# Side-chain substitutions in a minibinder against a deazaflavin-dependent nitroreductase

The site on this deazaflavin-dependent nitroreductase from Mycobacteriaceae poses a mixed chemical problem. Phenylalanines and methionines lie beside asparagine-rich loops and charged side chains, so a binder must cover nonpolar surface without leaving buried polar groups unpaired.

Target sequence: MTELNDPAGFHANVMTQIRETGGADGFFAQFDMLILHTVGAKSGESRQNPMAYQPGEDGGEFYVFASNNGRDTSSAWYHNALAHPEKVSVEIGGDHYPVTVRDVVGEERDRIYARQAERFENFAEYERKTTRVIPVLGLTRVD

Starting binder, 77 residues in four helices: MTREEELESLEDITQMAAVRYIKKNATVTPKEEKRLKELITDSDQISKLLFKAAAEAKSKDHNILLFAQEILKYIRQ

Here is the predicted structure of the unmutated complex.
């Protein structure tokens, strides 16, 4: 196990929490958590990012947010997912499966983001901070 | 994987967890609440506090607890 006293250790520890509990225990128990798997847009190297997702109202599709802490640029994982959408998968609840990737835009994006901002104050503050439209990806399981 | 890539989603979820912990377990004055809102979007400062907490963490629960403590210290200074 990577040492807990450096950023790589912190990242690995969060990943382990999500994998072992499905996000059911500890500080993340109050969120719907996944690990997003992408490949680097240019490098092709495997990338893994823990994040919260928003379940869709009608089932099937769920959403992740390329908020990047409200910075003016989107996260690398967002660009990776769009560059190699056929290589995207998620770990949720101990399961690991591929997903389709949809870049959600327009009024649909705004509705989904508004729900996230109602649930979590930091997403509301991000929107106030940045003029960038924070992207939303819709993910649907592929069997 | 670079340090920046490791932090990309981590900052959001750890911040969500830490802020919820603070609001449930501490009394925050209106002045401190204003400072918290300013801090939430100060990406450089959030990263500094997260790195400090990570350097001191001994377990997964310590990471978020220590981060929450660093946030509290910052908004109360």
């Amino acid at each position: 196990m990577t040492e807990l006293n450096d950023p790589a250790g912190f990242h690995a520890n969060v990943m382990t929490q999500i994998r072992e509990t499905g996000g059911a225990d500890g500080f993340f128990a109050q969120f719907d958590m996944l690990i997003l798997h992408t490949v680097g847009a240019k490098s092709g190297e495997s990338r893994q990012n823990p994040m919260a997702y928003q379940p869709g109202e009608d089932g099937g599709e769920f959403y992740v947010f390329a908020s990047n802490n409200g910075r003016d640029t989107s996260s690398a994982w967002y660009h990776n997912a769009l560059a190699h959408p056929e290589k995207v998968s998620v770990e949720i609840g101990g399961d690991h499966y591929p997903v389709t990737v949809r870049d959600v835009v327009g009024e649909e994006r705004d509705r989904i983001y508004a729900r996230q901002a109602e649930r979590f104050e930091n997403f509301a503050e991000y929107e106030r901070k940045t003029t960038r439209v924070i992207p939303v990806l819709g993910l649907t399981r592929v069997d | 994987m670079t340090r920046e890539e490791e932090l990309e989603s981590l900052e959001d979820i750890t911040q969500m967890a830490a802020v919820r912990y603070i609001k449930k377990n501490a009394t925050v004055t209106p002045k401190e609440e204003k400072r918290l809102k300013e801090l939430i979007t100060d990406s450089d400062q959030i990263s500094k506090l997260l790195f400090k907490a990570a350097a001191e963490a001994k377990s997964k629960d310590h990471n978020i607890l220590l981060f929450a403590q660093e946030i509290l210290k910052y908004i109360r200074q």

All structures and binding outcomes here come from computation, with no experimental measurement behind them. Each round applies the binder substitutions in its heading to the reference, the best design up to that point. Target residues are labelled as such, and all others belong to the binder.

## Round 1: aspartate 12 to asparagine, isoleucine 13 to lysine

This pair is predicted to diminish binding greatly, and the start remains the reference. Asp12 hydrogen-bonds to target Ser67, Tyr126 and the Asn69 backbone, while Ile13 rests among target Phe28, Met33, Pro50 and Met51. The variant cannot be placed reliably on the target. Burying a lysine charge and altering the hydrogen-bond network are both plausible causes.

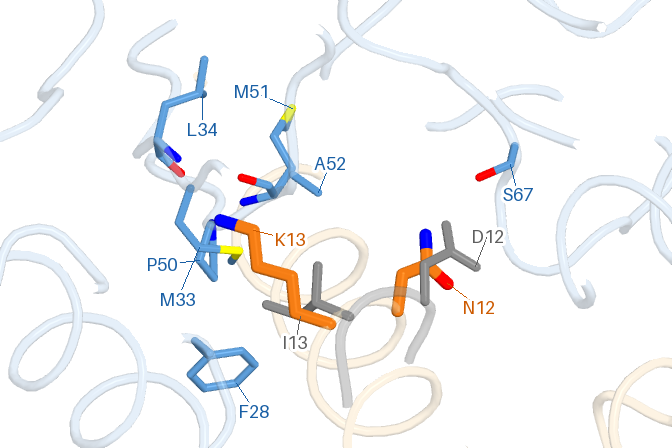
Aspartate 12 to asparagine and isoleucine 13 to lysine, overlaid on the reference pose near target Phe28, Met51 and Ser67, with old side chains gray, new ones orange and target residues blue. Throughout, dashed lines are the polar contacts of just the one model drawn; a bond that most other predictions lack is treated as absent in the text.

## Round 2: alanine 54 to isoleucine

Predicted affinity increases, and this variant becomes the reference. Ala54, in helix 3, reaches only target Phe10. Isoleucine keeps that contact, extends to target Asn5 and Asp6, and forms a backbone hydrogen bond with that asparagine. The larger aliphatic group probably fills space that a methyl leaves empty.

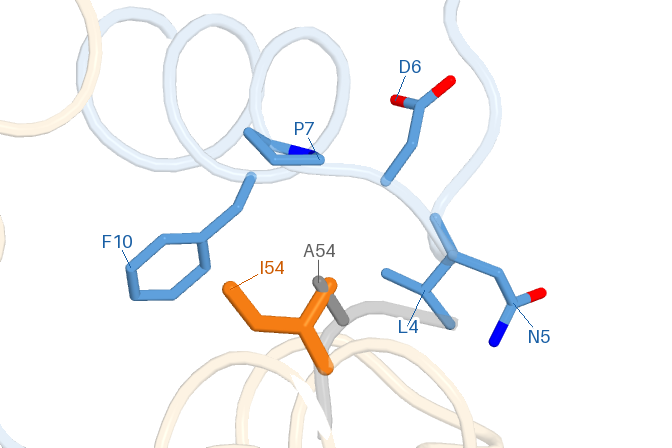
Alanine 54 to isoleucine, beside target Asn5, Asp6 and Phe10.

## Round 3: threonine 14 to isoleucine

The result is a poorer predicted binder, so Thr14 stays. This helix 1 threonine lies against target Phe10, and isoleucine adds contact with target Phe28. More nonpolar contact between aromatic rings would ordinarily seem helpful, so the contacts do not explain the decline.

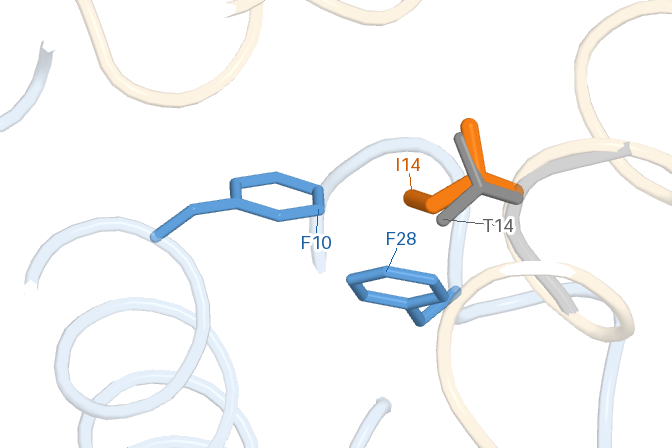
Threonine 14 to isoleucine, with target Phe10 and Phe28.

## Round 4: lysine 60 to valine

Valine is predicted to boost binding and is carried forward. Lys60, in helix 4, meets only target Gln17, whereas Val60 also nestles against target Phe10, Asn13, Val14 and Phe28. A compact, uncharged side chain appears to suit this largely nonpolar patch better than a long, charged one.

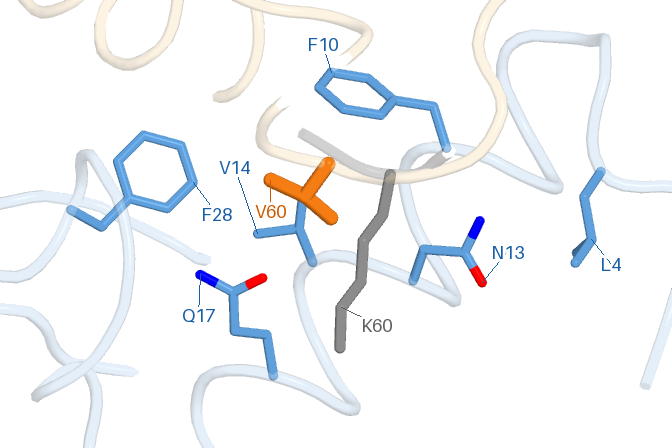
Lysine 60 to valine, among target Phe10, Asn13, Val14, Gln17 and Phe28.

## Round 5: glutamate 5 to glutamine, leucine 50 to isoleucine

Predicted affinity is essentially unchanged, and neither substitution is kept. Glu5 forms a salt bridge with target Arg47 and hydrogen bonds with target Asn49 and Asn80, while Leu50 grazes target Phe10. Neither replacement holds a lasting contact, which suggests that these interactions contribute little overall.

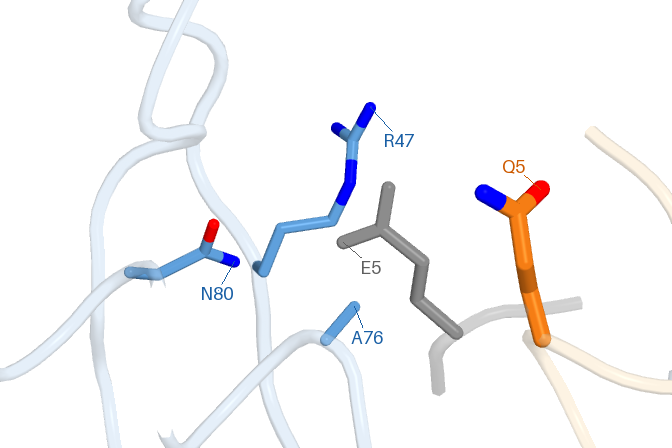
Glutamate 5 to glutamine, near target Arg47, Ala76 and Asn80.

## Round 6: aspartate 61 to tyrosine, asparagine 63 to tryptophan

Together these are predicted to diminish binding, and the reference stands. Asp61 lies against target Gly26 and Phe27 and hydrogen-bonds to the latter's backbone, whereas tyrosine merely brushes that phenylalanine. Position 63 expands from target Phe10 alone to target Leu4, Asn13 and Val14 as well. The lost hydrogen bond or crowding by tryptophan could be responsible.

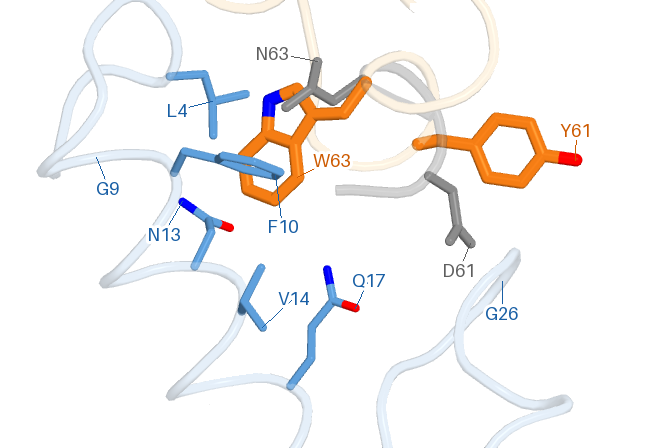
Aspartate 61 to tyrosine and asparagine 63 to tryptophan, near target Phe10, Asn13 and Gly26.

## Round 7: glutamine 15 to leucine, isoleucine 54 to tyrosine, isoleucine 64 to tryptophan

Predicted affinity decreases sharply, and all three are discarded. Leucine cannot make the hydrogen bonds of Gln15 to target Asn69 and Tyr126. Tyr54 reaches target Pro7 but gives up the backbone bond to target Asn5, and Trp64 keeps target Phe27 while losing target Phe28. The rings may fit poorly where isoleucines sat, although no single substitution can be blamed.

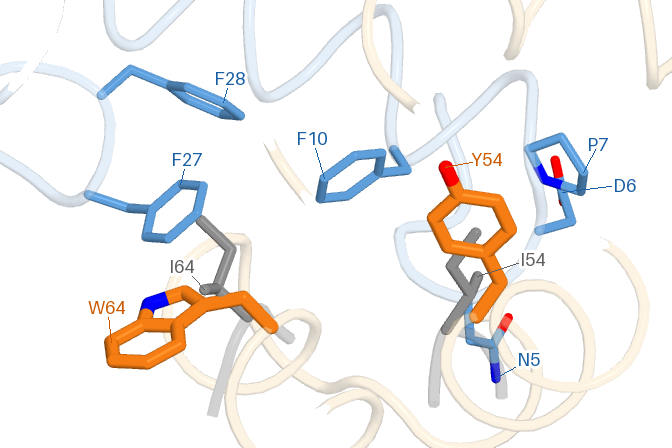
Isoleucine 54 to tyrosine and isoleucine 64 to tryptophan, with target Asn5, Phe10, Phe27 and Phe28.

## Round 8: glutamine 15 to serine, phenylalanine 51 to valine

This variant is a better predicted binder and takes over as the reference. Position 15 exchanges hydrogen bonds to target Asn69 and Tyr126 for bonding to target Asn122. Val51 lacks the contact of Phe51 with target Pro7, which Arg3 now meets. Smaller side chains may let the helices settle differently, but their individual shares are unknown.

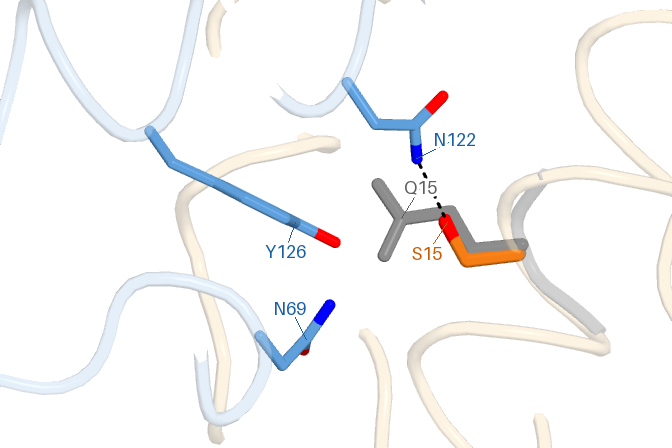
Glutamine 15 to serine, near target Asn69, Asn122 and Tyr126.

## Round 9: threonine 14 to leucine, valine 19 to leucine

The two leucines leave predicted binding about the same and are not retained. Leu14 adds target Phe28 to the existing contact with target Phe10. Leu19 presses on target Asn122, which valine only skims, while Ser15 loses its hydrogen bond there. As in round 3, extra nonpolar contact from position 14 comes with no evident benefit.

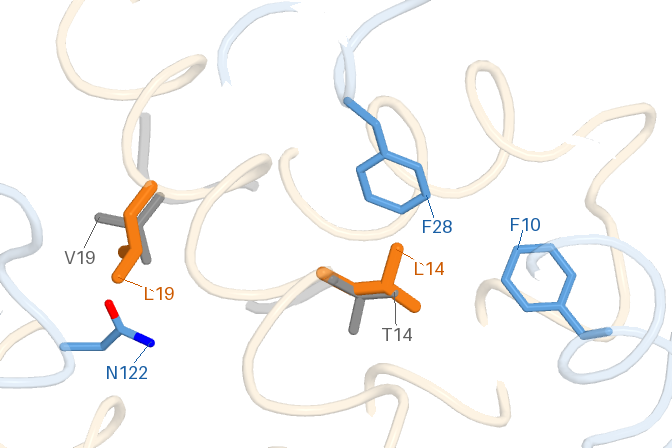
Threonine 14 to leucine and valine 19 to leucine, with target Phe10, Phe28 and Asn122.

## Round 10: asparagine 63 to glutamate

Predicted affinity holds steady, so the reference keeps Asn63. Both side chains touch target Phe10, and the new carboxylate finds no charged partner on the target. The bond from Ser15 to target Asn122 disappears again, suggesting that it is dispensable.

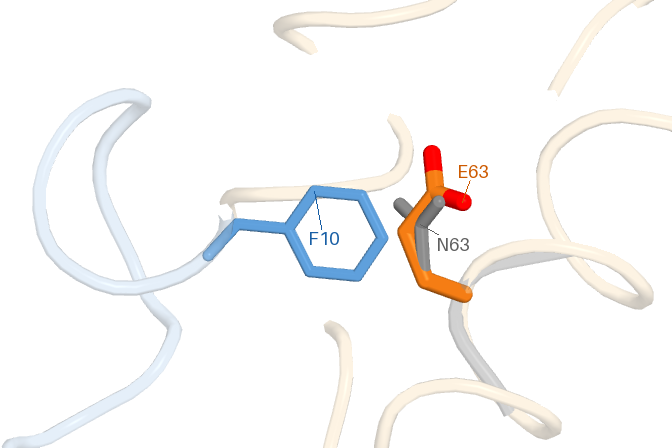
Asparagine 63 to glutamate, beside target Phe10.

## Round 11: threonine 41 to valine

The variant is a comparable predicted binder and is set aside. In helix 2, either residue sits against target Glu125, Tyr126 and Lys129, although the backbone hydrogen bond to that lysine is absent with valine. The side chains are similar in shape, which seems to matter more here than the hydroxyl.

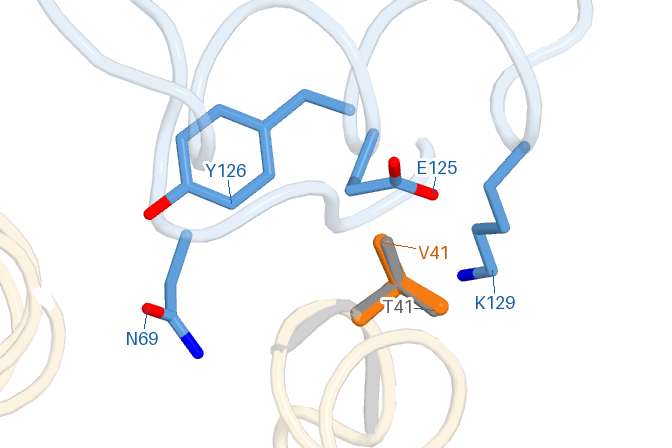
Threonine 41 to valine, against target Glu125, Tyr126 and Lys129.

## Round 12: glutamate 6 to serine, glutamate 11 to leucine, asparagine 63 to glycine

The combination is predicted to boost binding, and all three enter the reference. Ser6 retains target Pro7 and His11 but releases target Ala8. Leu11 stays on target Asn69 without the former salt bridge to target Arg71, and Gly63 scarcely reaches target Phe10. Meanwhile, Ser9 gains a hydrogen bond to target His11, and Ala17 meets target Phe27. Helix 1 may seat better with fewer carboxylates to desolvate, though the credit belongs to the set.

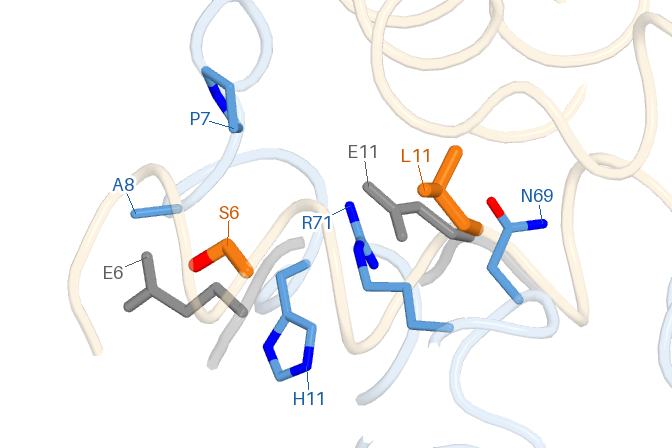
Glutamate 6 to serine and glutamate 11 to leucine, near target Pro7, His11, Asn69 and Arg71.

## Round 13: tyrosine 21 to tryptophan, lysine 23 to arginine, serine 43 to tyrosine

No appreciable change in binding is predicted, and the reference stays. Trp21 preserves the aromatic contact with target Phe27, and Arg23 preserves the salt bridge to target Glu121. Tyr43 remains against target Arg71 but replaces a hydrogen bond to target Asn69 with packing. Each position keeps its partners, consistent with the neutral result.

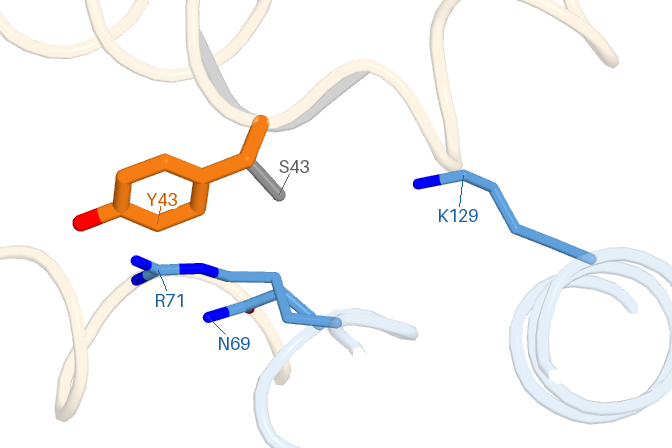
Serine 43 to tyrosine, near target Asn69, Arg71 and Lys129.

## Round 14: serine 43 to tyrosine

On its own, this substitution also leaves predicted affinity level and is not adopted. The ring again lies on target Asn69 and Arg71 without serine's hydrogen bond. This part of helix 3 apparently has room for bulk but gains nothing from it.

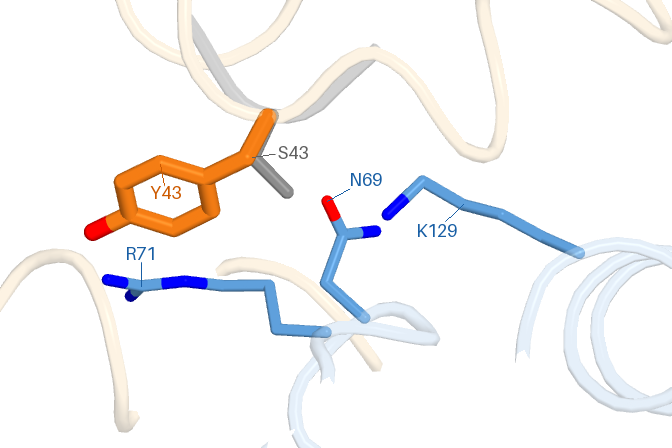
Serine 43 to tyrosine alone, with target Asn69, Arg71 and Lys129.

## Round 15: leucine 10 to isoleucine

The isomer gives a similar predicted binder, and Leu10 remains. Leucine contacts target Phe10, His11 and Val14, while isoleucine no longer reaches the valine. Moving the branch point seems tolerable when a nonpolar group still covers the rings.

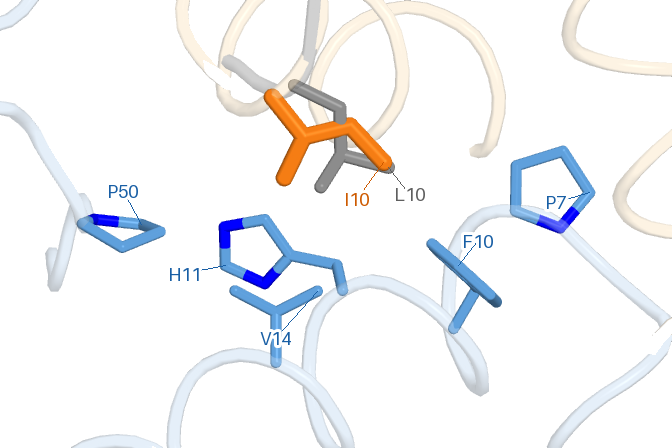
Leucine 10 to isoleucine, beside target Phe10, His11 and Val14.

## Round 16: threonine 41 to valine

In the newer reference, valine again makes little difference to predicted binding and is not kept. Contacts with target Glu125, Tyr126 and Lys129 persist, this time including the backbone hydrogen bond. The repeat supports the view that the hydroxyl is unnecessary.

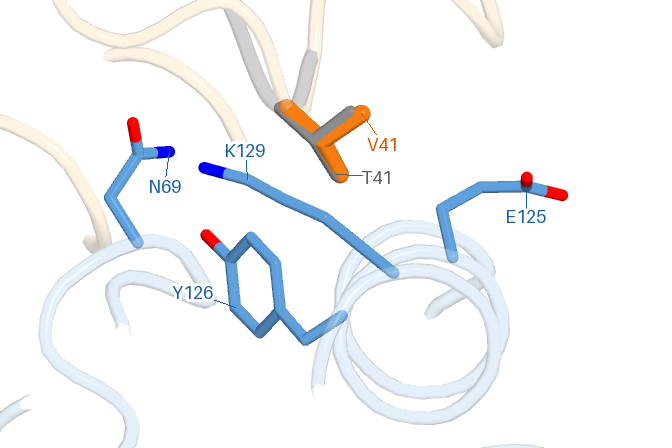
Threonine 41 to valine, with target Asn69, Glu125, Tyr126 and Lys129.

## Round 17: leucine 11 to threonine, isoleucine 54 to histidine, valine 60 to histidine

A far poorer predicted binder results, leaving the reference in place. Thr11 still touches target Asn69. His54 keeps target Phe10 but loses target Asn5 and Asp6, and His60 trades target Asn13 and Val14 for target Phe10 and Phe28. Flat, polar rings probably replace branched aliphatic groups poorly here, although the three effects cannot be separated.

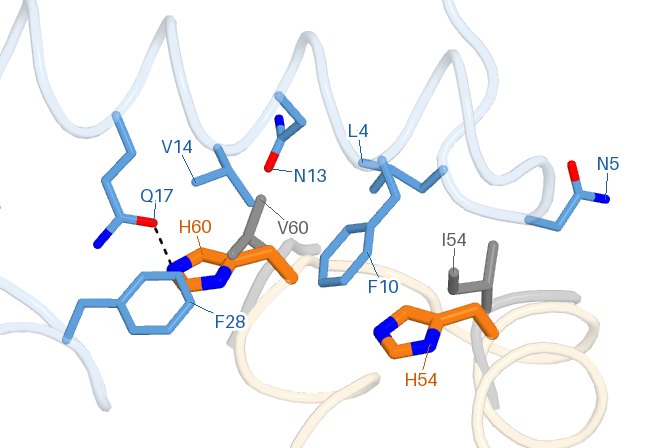
Isoleucine 54 to histidine and valine 60 to histidine, near target Asn5, Phe10, Val14 and Gln17.

## Round 18: serine 6 to tryptophan, serine 59 to valine, valine 60 to tyrosine

Predicted affinity decreases, and none is carried forward. Trp6 adds contact with target Ala8, while loop residue 59 loses its faint touch on target Leu4 and Phe10. Tyr60 meets only target Phe10, abandoning target Asn13, Val14 and Gln17, and Asp61 loses its hydrogen bond to that glutamine. Disruption around position 60 is a plausible but unproven cause.

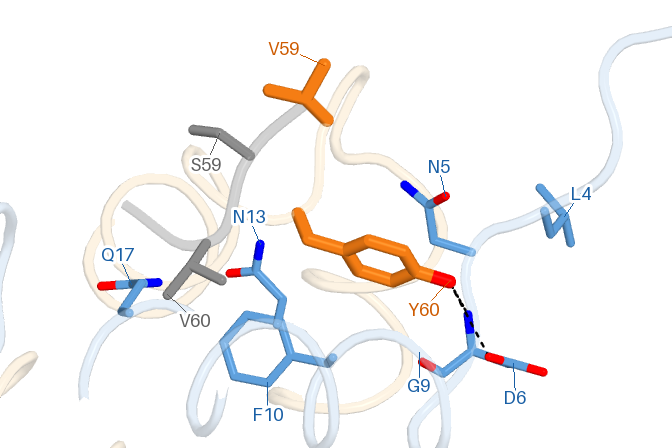
Serine 59 to valine and valine 60 to tyrosine, near target Leu4, Phe10, Asn13 and Gln17.

## The final design and the target's preferences

The best design is the round 12 variant, a far better predicted binder than the start, with a confidently modelled interface. It carries Ser6, Leu11, Ser15, Val51, Ile54, Val60 and Gly63.

Final sequence: MTREESLESLLDITSMAAVRYIKKNATVTPKEEKRLKELITDSDQISKLLVKAIAEAKSVDHGILLFAQEILKYIRQ

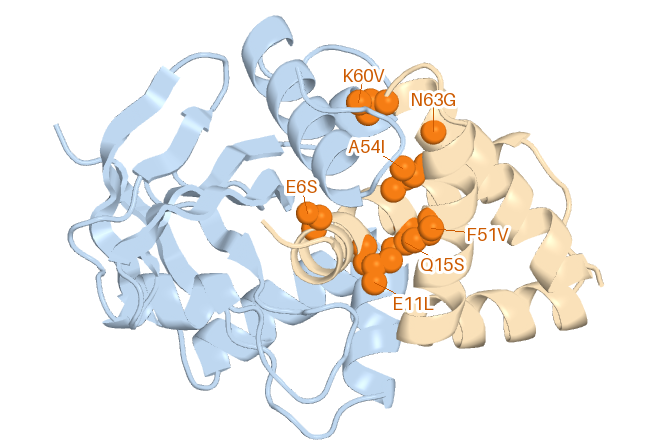
The final complex, with the target pale blue, the binder pale orange and side chains that differ from the start as orange spheres.

The predictions favor a helix 1 that presents nonpolar Leu10, Ile13, Met16 and Ala17 to the target's phenylalanine-rich surface, with Asp12 bonded to target Ser67, Asn69 and Tyr126. The clearest individual gains come from branched aliphatic residues: Ile54 beside target Asn5 and Phe10, and Val60 beside target Asn13, Val14 and Gln17. Combined substitutions give weaker support for keeping Asp61 and Ile64 against target Phe27, for leucine at 11, and for smaller residues at 6, 15, 51 and 63. Positions 10, 21, 23 and 41 accept conservative replacements, and 43 accepts tyrosine.

The predictions disfavor isoleucine at 14, the pairing of Asn12 with Lys13, and the tested combinations that place aromatic rings at 54, 60, 61, 63 or 64. Salt bridges to target Arg47 and Arg71 appear expendable. Overall, the modelled site rewards close aliphatic fit more than added bulk.